User: The target is a PPOX class F420-dependent oxidoreductase.

Target sequence: MTNSSITPVAFDESLRALLDAKNFASVATLGPDGAPHNSVVWIKREGDTVLFSSTDGRQKLRNLRRDPRVSLTVFDLANPYHSAEIRGTAEILPDADKRLPHELSHKYLGIDPPAEKDEETRLIIRVVPRRVVAFSA

Starting minibinder: GEDEEERKRRIFERLYRQFMRKYRAIRRRAKANGMSKKDFKRAVLRLIKEYEDLADDYDVDDEFELAFQLVLIELQ

Modelled complex:
């Protein structure tokens, strides 16, 4: 039995612009027993991946450690037909220097974030896309 | 029941009401006093961090997540 080939997912210029702008993403993860969980996050694109930040212990991280499947929805509020869903898998990476919250605060608000307590563990969640559904009408 | 989940709900509701009252007060002062856009954003981020820490202390930080993000959408 022959599996279908997996084509690498590359972001086109329209999708890059959508992700690089100050749009919010809705993040879907799978809880225990497959129950859906949603949250809203700031995002940063790195190449053909999308990053968001979370402290350790959040439901979405517990979910992604159990089942790395993730979906992001992003749309431009000024033109919601410019939108995309990115389905993929999550990689959870350390962020000991708290770089991503800093980059995200500057992207969205143009200011430094408040200091975080030392005991807070900040993580980078990198979404590696497997399928993109994009609209531009 | 009335145990952990109901206790967390009551704590969340109390903290959320306090948070929103303080947030609306910051918004009113910013509008009335001509606060700079950056100073307004800084004040709101400090408030969010304060309540993020409180929510974490009471293990209700997941319940607050959407509320914080809605405020951040509005700041933009």
């Amino acid at each position: 039995m022959t599996n279908s080939s997996i084509t690498p997912v590359a972001f086109d210029e329209s999708l890059r612009a959508l992700l690089d702008a100050k749009n919010f993403a809705s993040v879907a993860t799978l809880g225990p027993d497959g129950a859906p969980h949603n949250s809203v996050v700031w995002i940063k694109r790195e190449g053909d991946t999308v990053l968001f930040s979370s402290t350790d212990g959040r439901q979405k991280l517990r979910n992604l450690r159990r089942d790395p499947r993730v979906s992001l929805t992003v749309f431009d509020l000024a033109n919601p037909y410019h939108s995309a869903e990115i389905r993929g898998t999550a990689e959870i990476l350390p962020d000991a220097d708290k770089r991503l919250p800093h980059e995200l605060s500057h992207k969205y608000l143009g200011i430094d974030p408040p200091a975080e307590k030392d005991e807070e563990t900040r993580l980078i969640i990198r979404v590696v896309p497997r399928r993109v559904v994009a609209f531009s009408a | 029941g009335e145990d952990e989940e109901e206790r967390k709900r009551r704590i969340f509701e109390r903290l959320y009401r306090q948070f929103m009252r303080k947030y609306r007060a910051i918004r009113r002062r910013a509008k009335a006093n001509g606060m700079s856009k950056k100073d307004f954003k800084r004040a709101v981020l400090r408030l969010i961090k304060e309540y993020e820490d409180l929510a974490d202390d009471y293990d209700v930080d997941d319940e607050f997540e959407l509320a914080f993000q809605l405020v951040l959408i509005e700041l933009q």

Advisor: All structures and binding outcomes here are computed, not measured.

User: What do the binder substitutions D56N and Q76M do?

Advisor: They are predicted to improve binding, and this design becomes the running best. N56 rests against target R58, where D56 has no lasting contact. M76 keeps the glutamine's contact with target F24 and adds Y108. Methionine plausibly suits these aromatic rings, though either substitution could supply the gain.

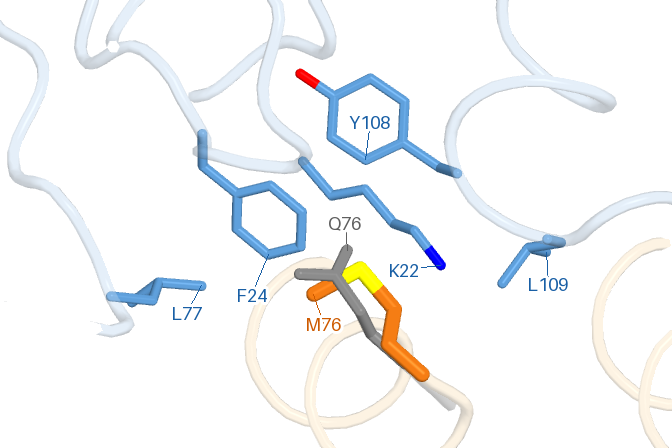
Q76M beside target F24 and Y108, with the old side chain gray, the new one orange and target residues blue. Dashes in these pictures mark polar contacts in a single prediction; some don't hold up in repeat predictions, and the text doesn't count them.

User: What about D61Y with E65Q?

Advisor: Computed binding goes down, so neither is kept. Y61 still touches target R58 but loses the aspartate's hydrogen bonds to the side chain and backbone of target Q59. Q65 trades a salt bridge with target K60 for a hydrogen bond to the V40 backbone. Removing two acids beside a basic patch may be the cost.

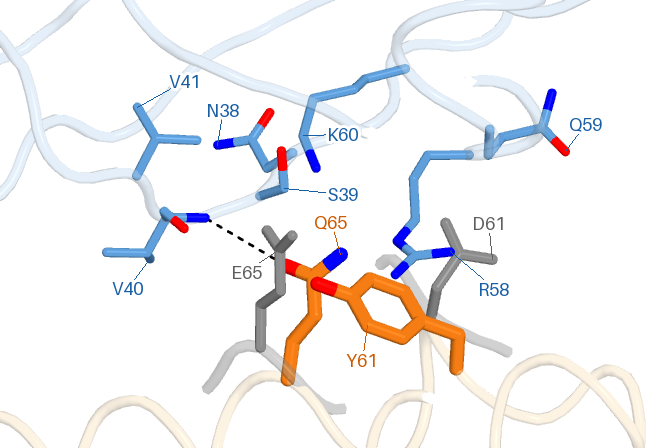
E65Q and D61Y with target V40, R58, Q59 and K60.

User: And R46Y with L75Y?

Advisor: This design ranks far worse and is dropped. Y46 leans on target P114 more than the arginine does, but Y75 only grazes target L109, against which the leucine packs. Binder E65 also loses its salt bridge to target K60, and binder L72 leaves target F24, suggesting that the rings disturb how helix 3 sits.

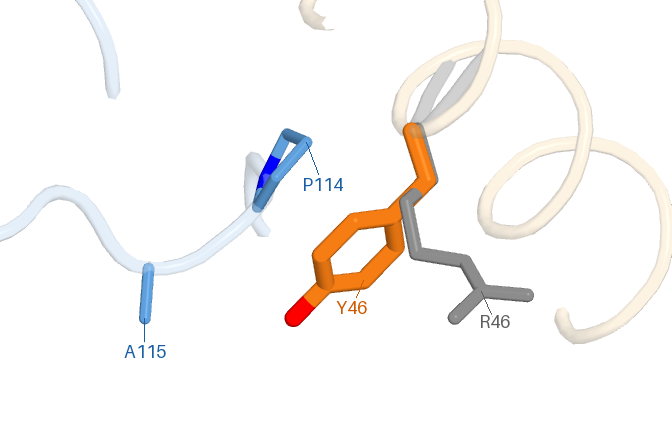
R46Y near target P114 and A115.

User: How do D61P and L75K fare?

Advisor: They are predicted to be very damaging, and the running best stands. Neither new residue holds a steady contact, so position 61 gives up target R58 and Q59, and position 75 gives up target L109. Proline cannot reproduce the aspartate's hydrogen bonds, and charged lysine is probably a poor partner for a leucine.

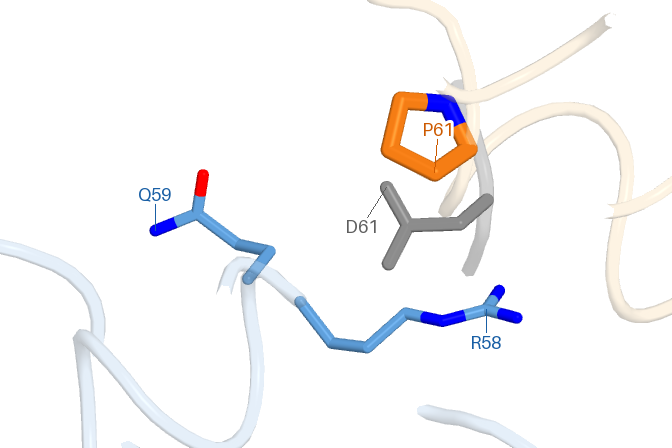
D61P beside target R58 and Q59.

User: What happens with R46W and D61N?

Advisor: The design is predicted to bind more weakly and is set aside. W46 makes fuller contact with target P114, but N61 loses the hydrogen bonds to target Q59 and only brushes R58. Asparagine is nearly the same shape as aspartate, which hints that charge matters here, although the tryptophan may share the blame.

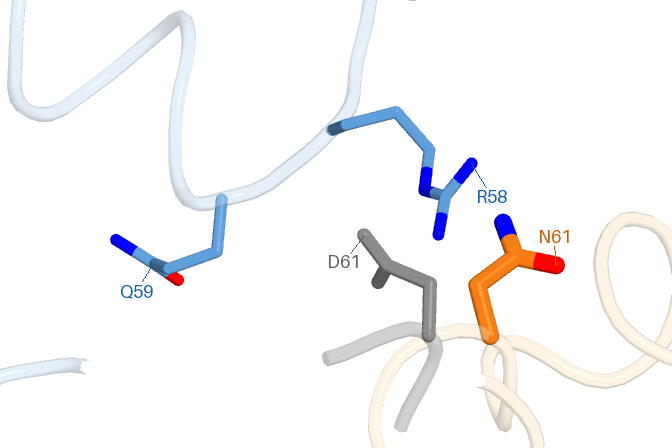
D61N with target R58 and Q59.

User: What about E63S and E65W?

Advisor: The pair is predicted to impair binding, so both glutamates stay. S63 drops a hydrogen bond to target Q59. W65 lies against target S39 and V40 but cannot form the salt bridge with K60. The added packing apparently does not repay the lost polar contacts.

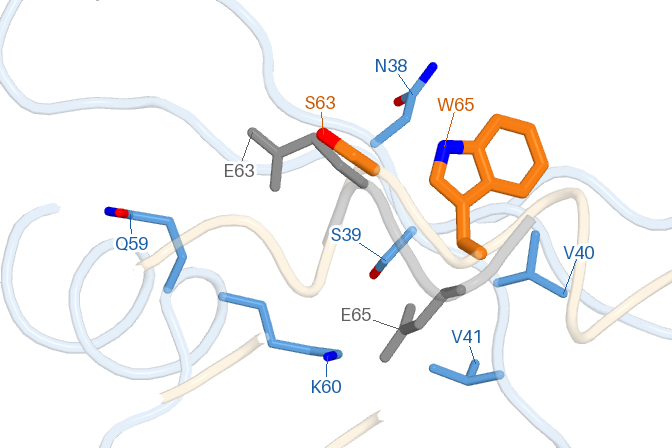
E65W and E63S among target S39, V40, Q59 and K60.

User: And R9Q with L66H?

Advisor: Computed binding goes up, making this the running best. In helix 3, L66 has no stable partner, whereas H66 hydrogen-bonds to the backbone of target N38 and sits against N38, S39 and V40. Position 9, in helix 1, makes no steady contact either way, so histidine is the likelier cause, though it is not tested alone.

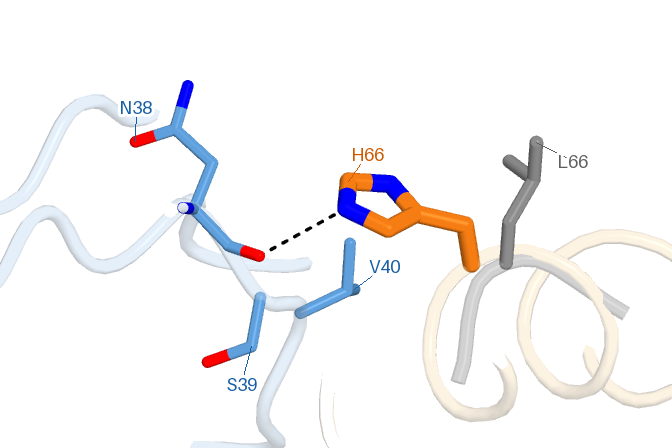
L66H beside target N38, S39 and V40.

User: How does D62E with Q69A compare?

Advisor: It ranks about the same and is not carried forward. E62 exchanges the aspartate's salt bridge to target K60 for a hydrogen bond to target H37, perhaps an even trade. A69 touches target F24 and V40 as the glutamine does, so a long side chain may be unnecessary there.

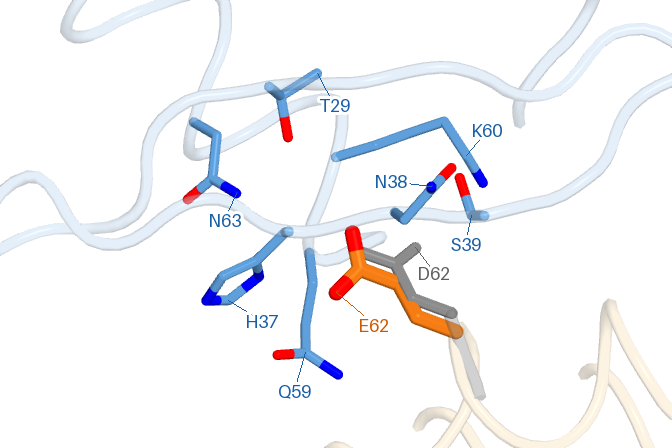
D62E with target H37, S39, Q59 and K60.

User: What do E52V and D59Q do?

Advisor: They rank worse, leaving the running best in place. Position 52 only skims target R58 with either residue. The clearer change is in the binder's loop, where D59 forms a salt bridge with target R62 and the neutral glutamine hardly makes contact. That lost pairing probably explains the drop.

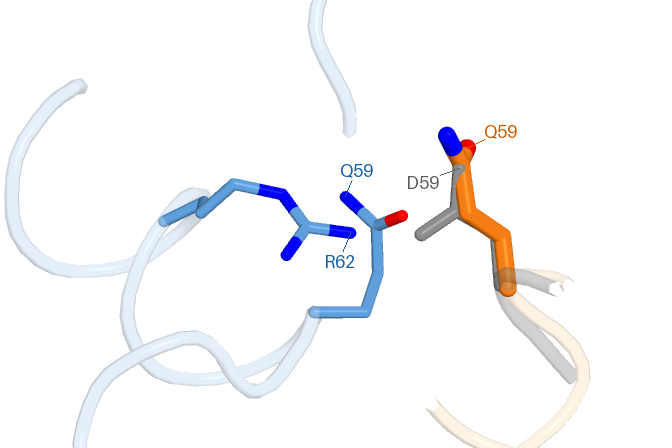
D59Q near target Q59 and R62.

User: And L45Q with L75E?

Advisor: These are predicted to be damaging, and both leucines remain. Q45, in helix 2, gains a hydrogen bond to target S105 but loses I111, while E75 keeps only a faint contact with target L109. This hydrophobic patch seems to prefer nonpolar partners.

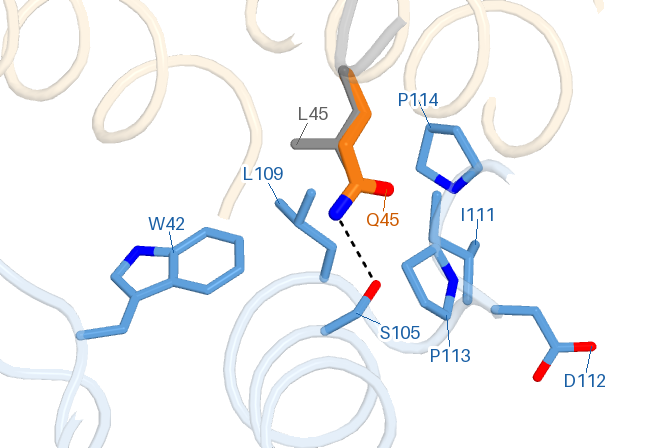
L45Q among target S105, L109, I111 and P114.

User: What about R27K and N56S?

Advisor: They are predicted to be tolerated, with no clear gain, so neither is adopted. Position 27 has no lasting target contact before or after. Like the asparagine, S56 rests on target R58, and it adds a hydrogen bond to the G57 backbone without evident benefit.

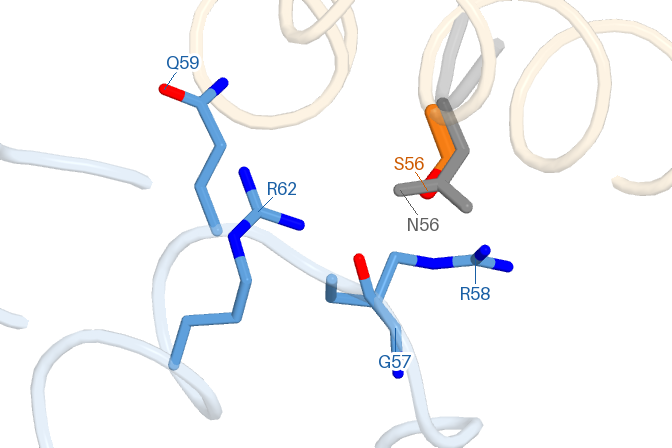
N56S beside target G57 and R58.

User: How do E52G and E65D fare?

Advisor: The pair is predicted to be advantageous and joins the running best. Local contacts do not explain why: position 52 still only grazes target R58, and D65 keeps the glutamate's contacts with target S39, V40 and K60. Elsewhere, binder K41 gains target I111, and binder R42 gains target P114 and a hydrogen bond to the D112 backbone, so helix 2 may settle differently.

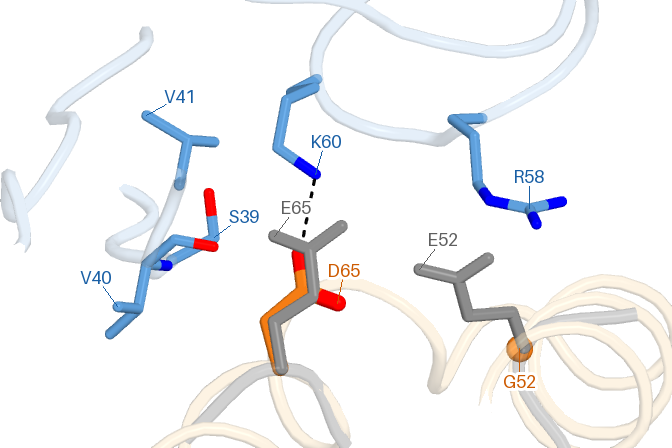
E65D and E52G with target S39, V40, R58 and K60.

User: What happens with K49R and D61H?

Advisor: Computed binding goes down, and the design is discarded. R49 moves the lysine's salt bridge from target E120 to E116 and lies near the like-charged target R122. H61 hydrogen-bonds to target R58 but loses Q59, as the earlier replacements for D61 do, making that loss a likely contributor.

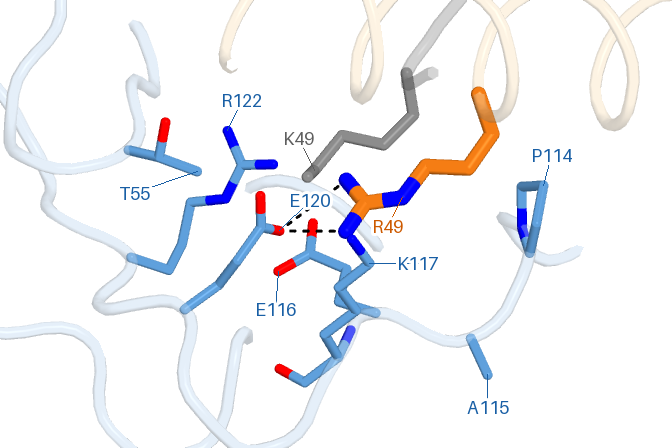
K49R near target E116, E120 and R122.

User: And L45I with D62E?

Advisor: Computed binding is essentially unchanged, so the running best stays. I45 loses target L109 but keeps I111, P113 and P114, consistent with another nonpolar residue serving here. E62 again gives up target K60 for a hydrogen bond to H37.

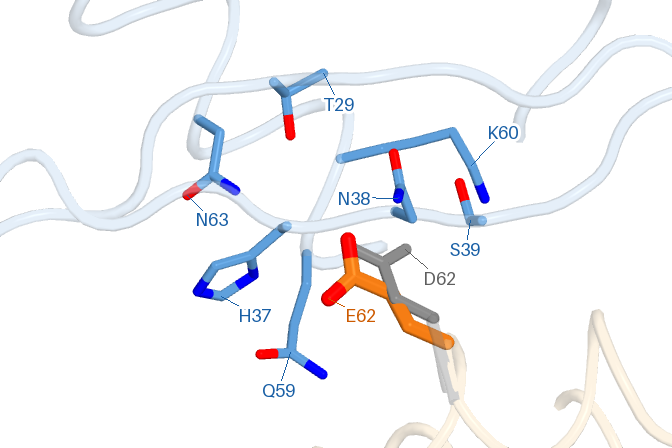
D62E beside target H37, S39 and K60.

User: What about R42D and N56Q?

Advisor: This design ranks level with the running best and does not replace it. D42 loses the arginine's hydrogen bond to the target D112 backbone and most of its contact with P114. Q56 hydrogen-bonds to target R58 instead of the G57 backbone. The effects may be small or may cancel.

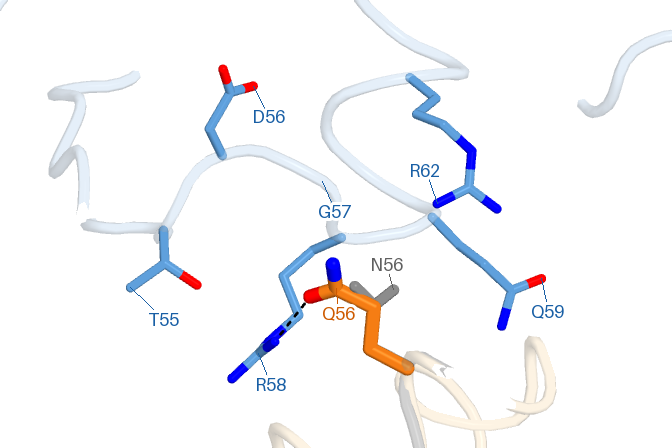
N56Q with target G57 and R58.

User: How do Q69R and M76F compare?

Advisor: They are predicted to be neutral and are not kept. R69 retains the contacts with target F24 and V40. At the binder's end, F76 keeps target F24 and Y108 while swapping K22 for L77 and L109, so this patch appears to accept either hydrophobic side chain.

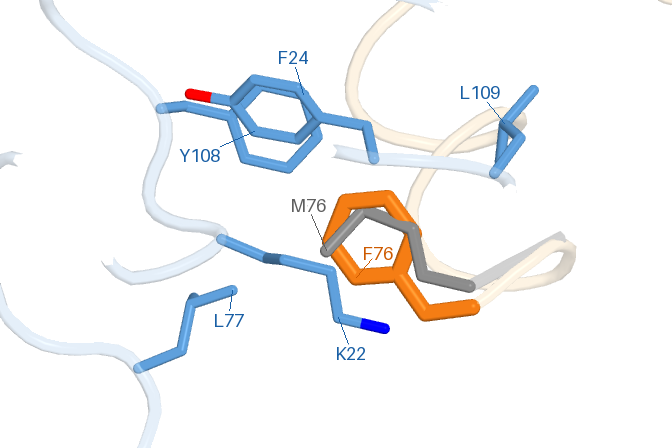
M76F among target F24, L77, Y108 and L109.

User: And D53Q with D61N?

Advisor: The design is predicted to bind much more weakly and is rejected. Q53 removes a likely repulsion with target E120 but also the salt bridge to target R58. N61 again loses its hydrogen bonds to target Q59. Binder D62 picks up a salt bridge to R58, apparently too little to make up for two missing acids.

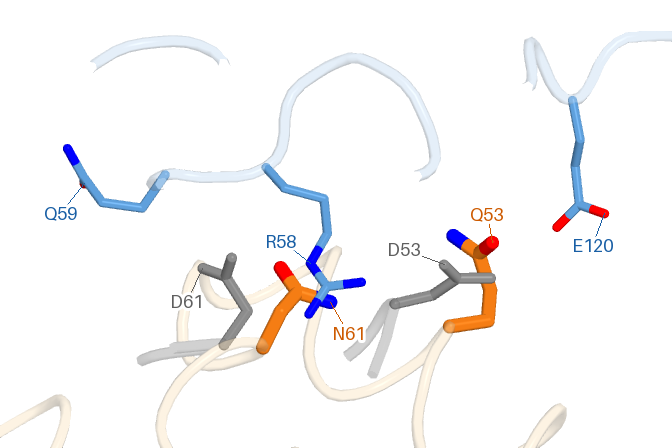
D61N and D53Q with target R58, Q59 and E120.

User: Which design is best overall?

Advisor: The one carrying R9Q, E52G, D56N, E65D, L66H and Q76M. It ranks far better than the start, and its interface is predicted with confidence.

Final sequence: GEDEEERKQRIFERLYRQFMRKYRAIRRRAKANGMSKKDFKRAVLRLIKEYGDLANDYDVDDEFDHAFQLVLIELM

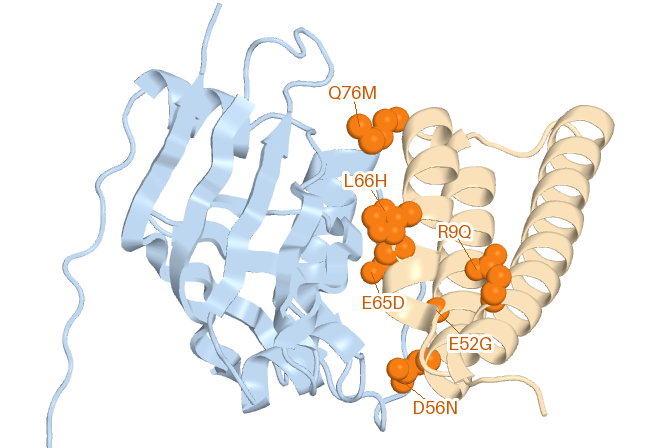
The final complex, with the target pale blue, the binder pale orange and side chains that differ from the start as orange spheres.

User: What does this target want from a binder?

Advisor: The predictions favor acidic side chains facing target R58, Q59, K60 and R62. Binder D61 has the strongest case, since every design replacing it ranks worse. D53, D59, E63 and an acid at 65 appear to support it, and position 62 accepts either acid. Nearby, histidine is favored at binder 66, where it reaches the target N38 backbone, and a neutral polar residue suits 56.

They also favor nonpolar side chains against target F24, Y108, L109, I111 and P114: leucine or isoleucine at binder 45, leucine at 75, and methionine or phenylalanine at 76. Binder L72 and I73 also touch target F24 but are never varied, while binder positions 42 and 69 look permissive.

Because the substitutions come in pairs, these preferences are inferences. The predictions argue against neutralizing the acidic cluster, putting polar, charged or bulkier residues at 75, and giving up hydrophobic contact at 45 for a hydrogen bond.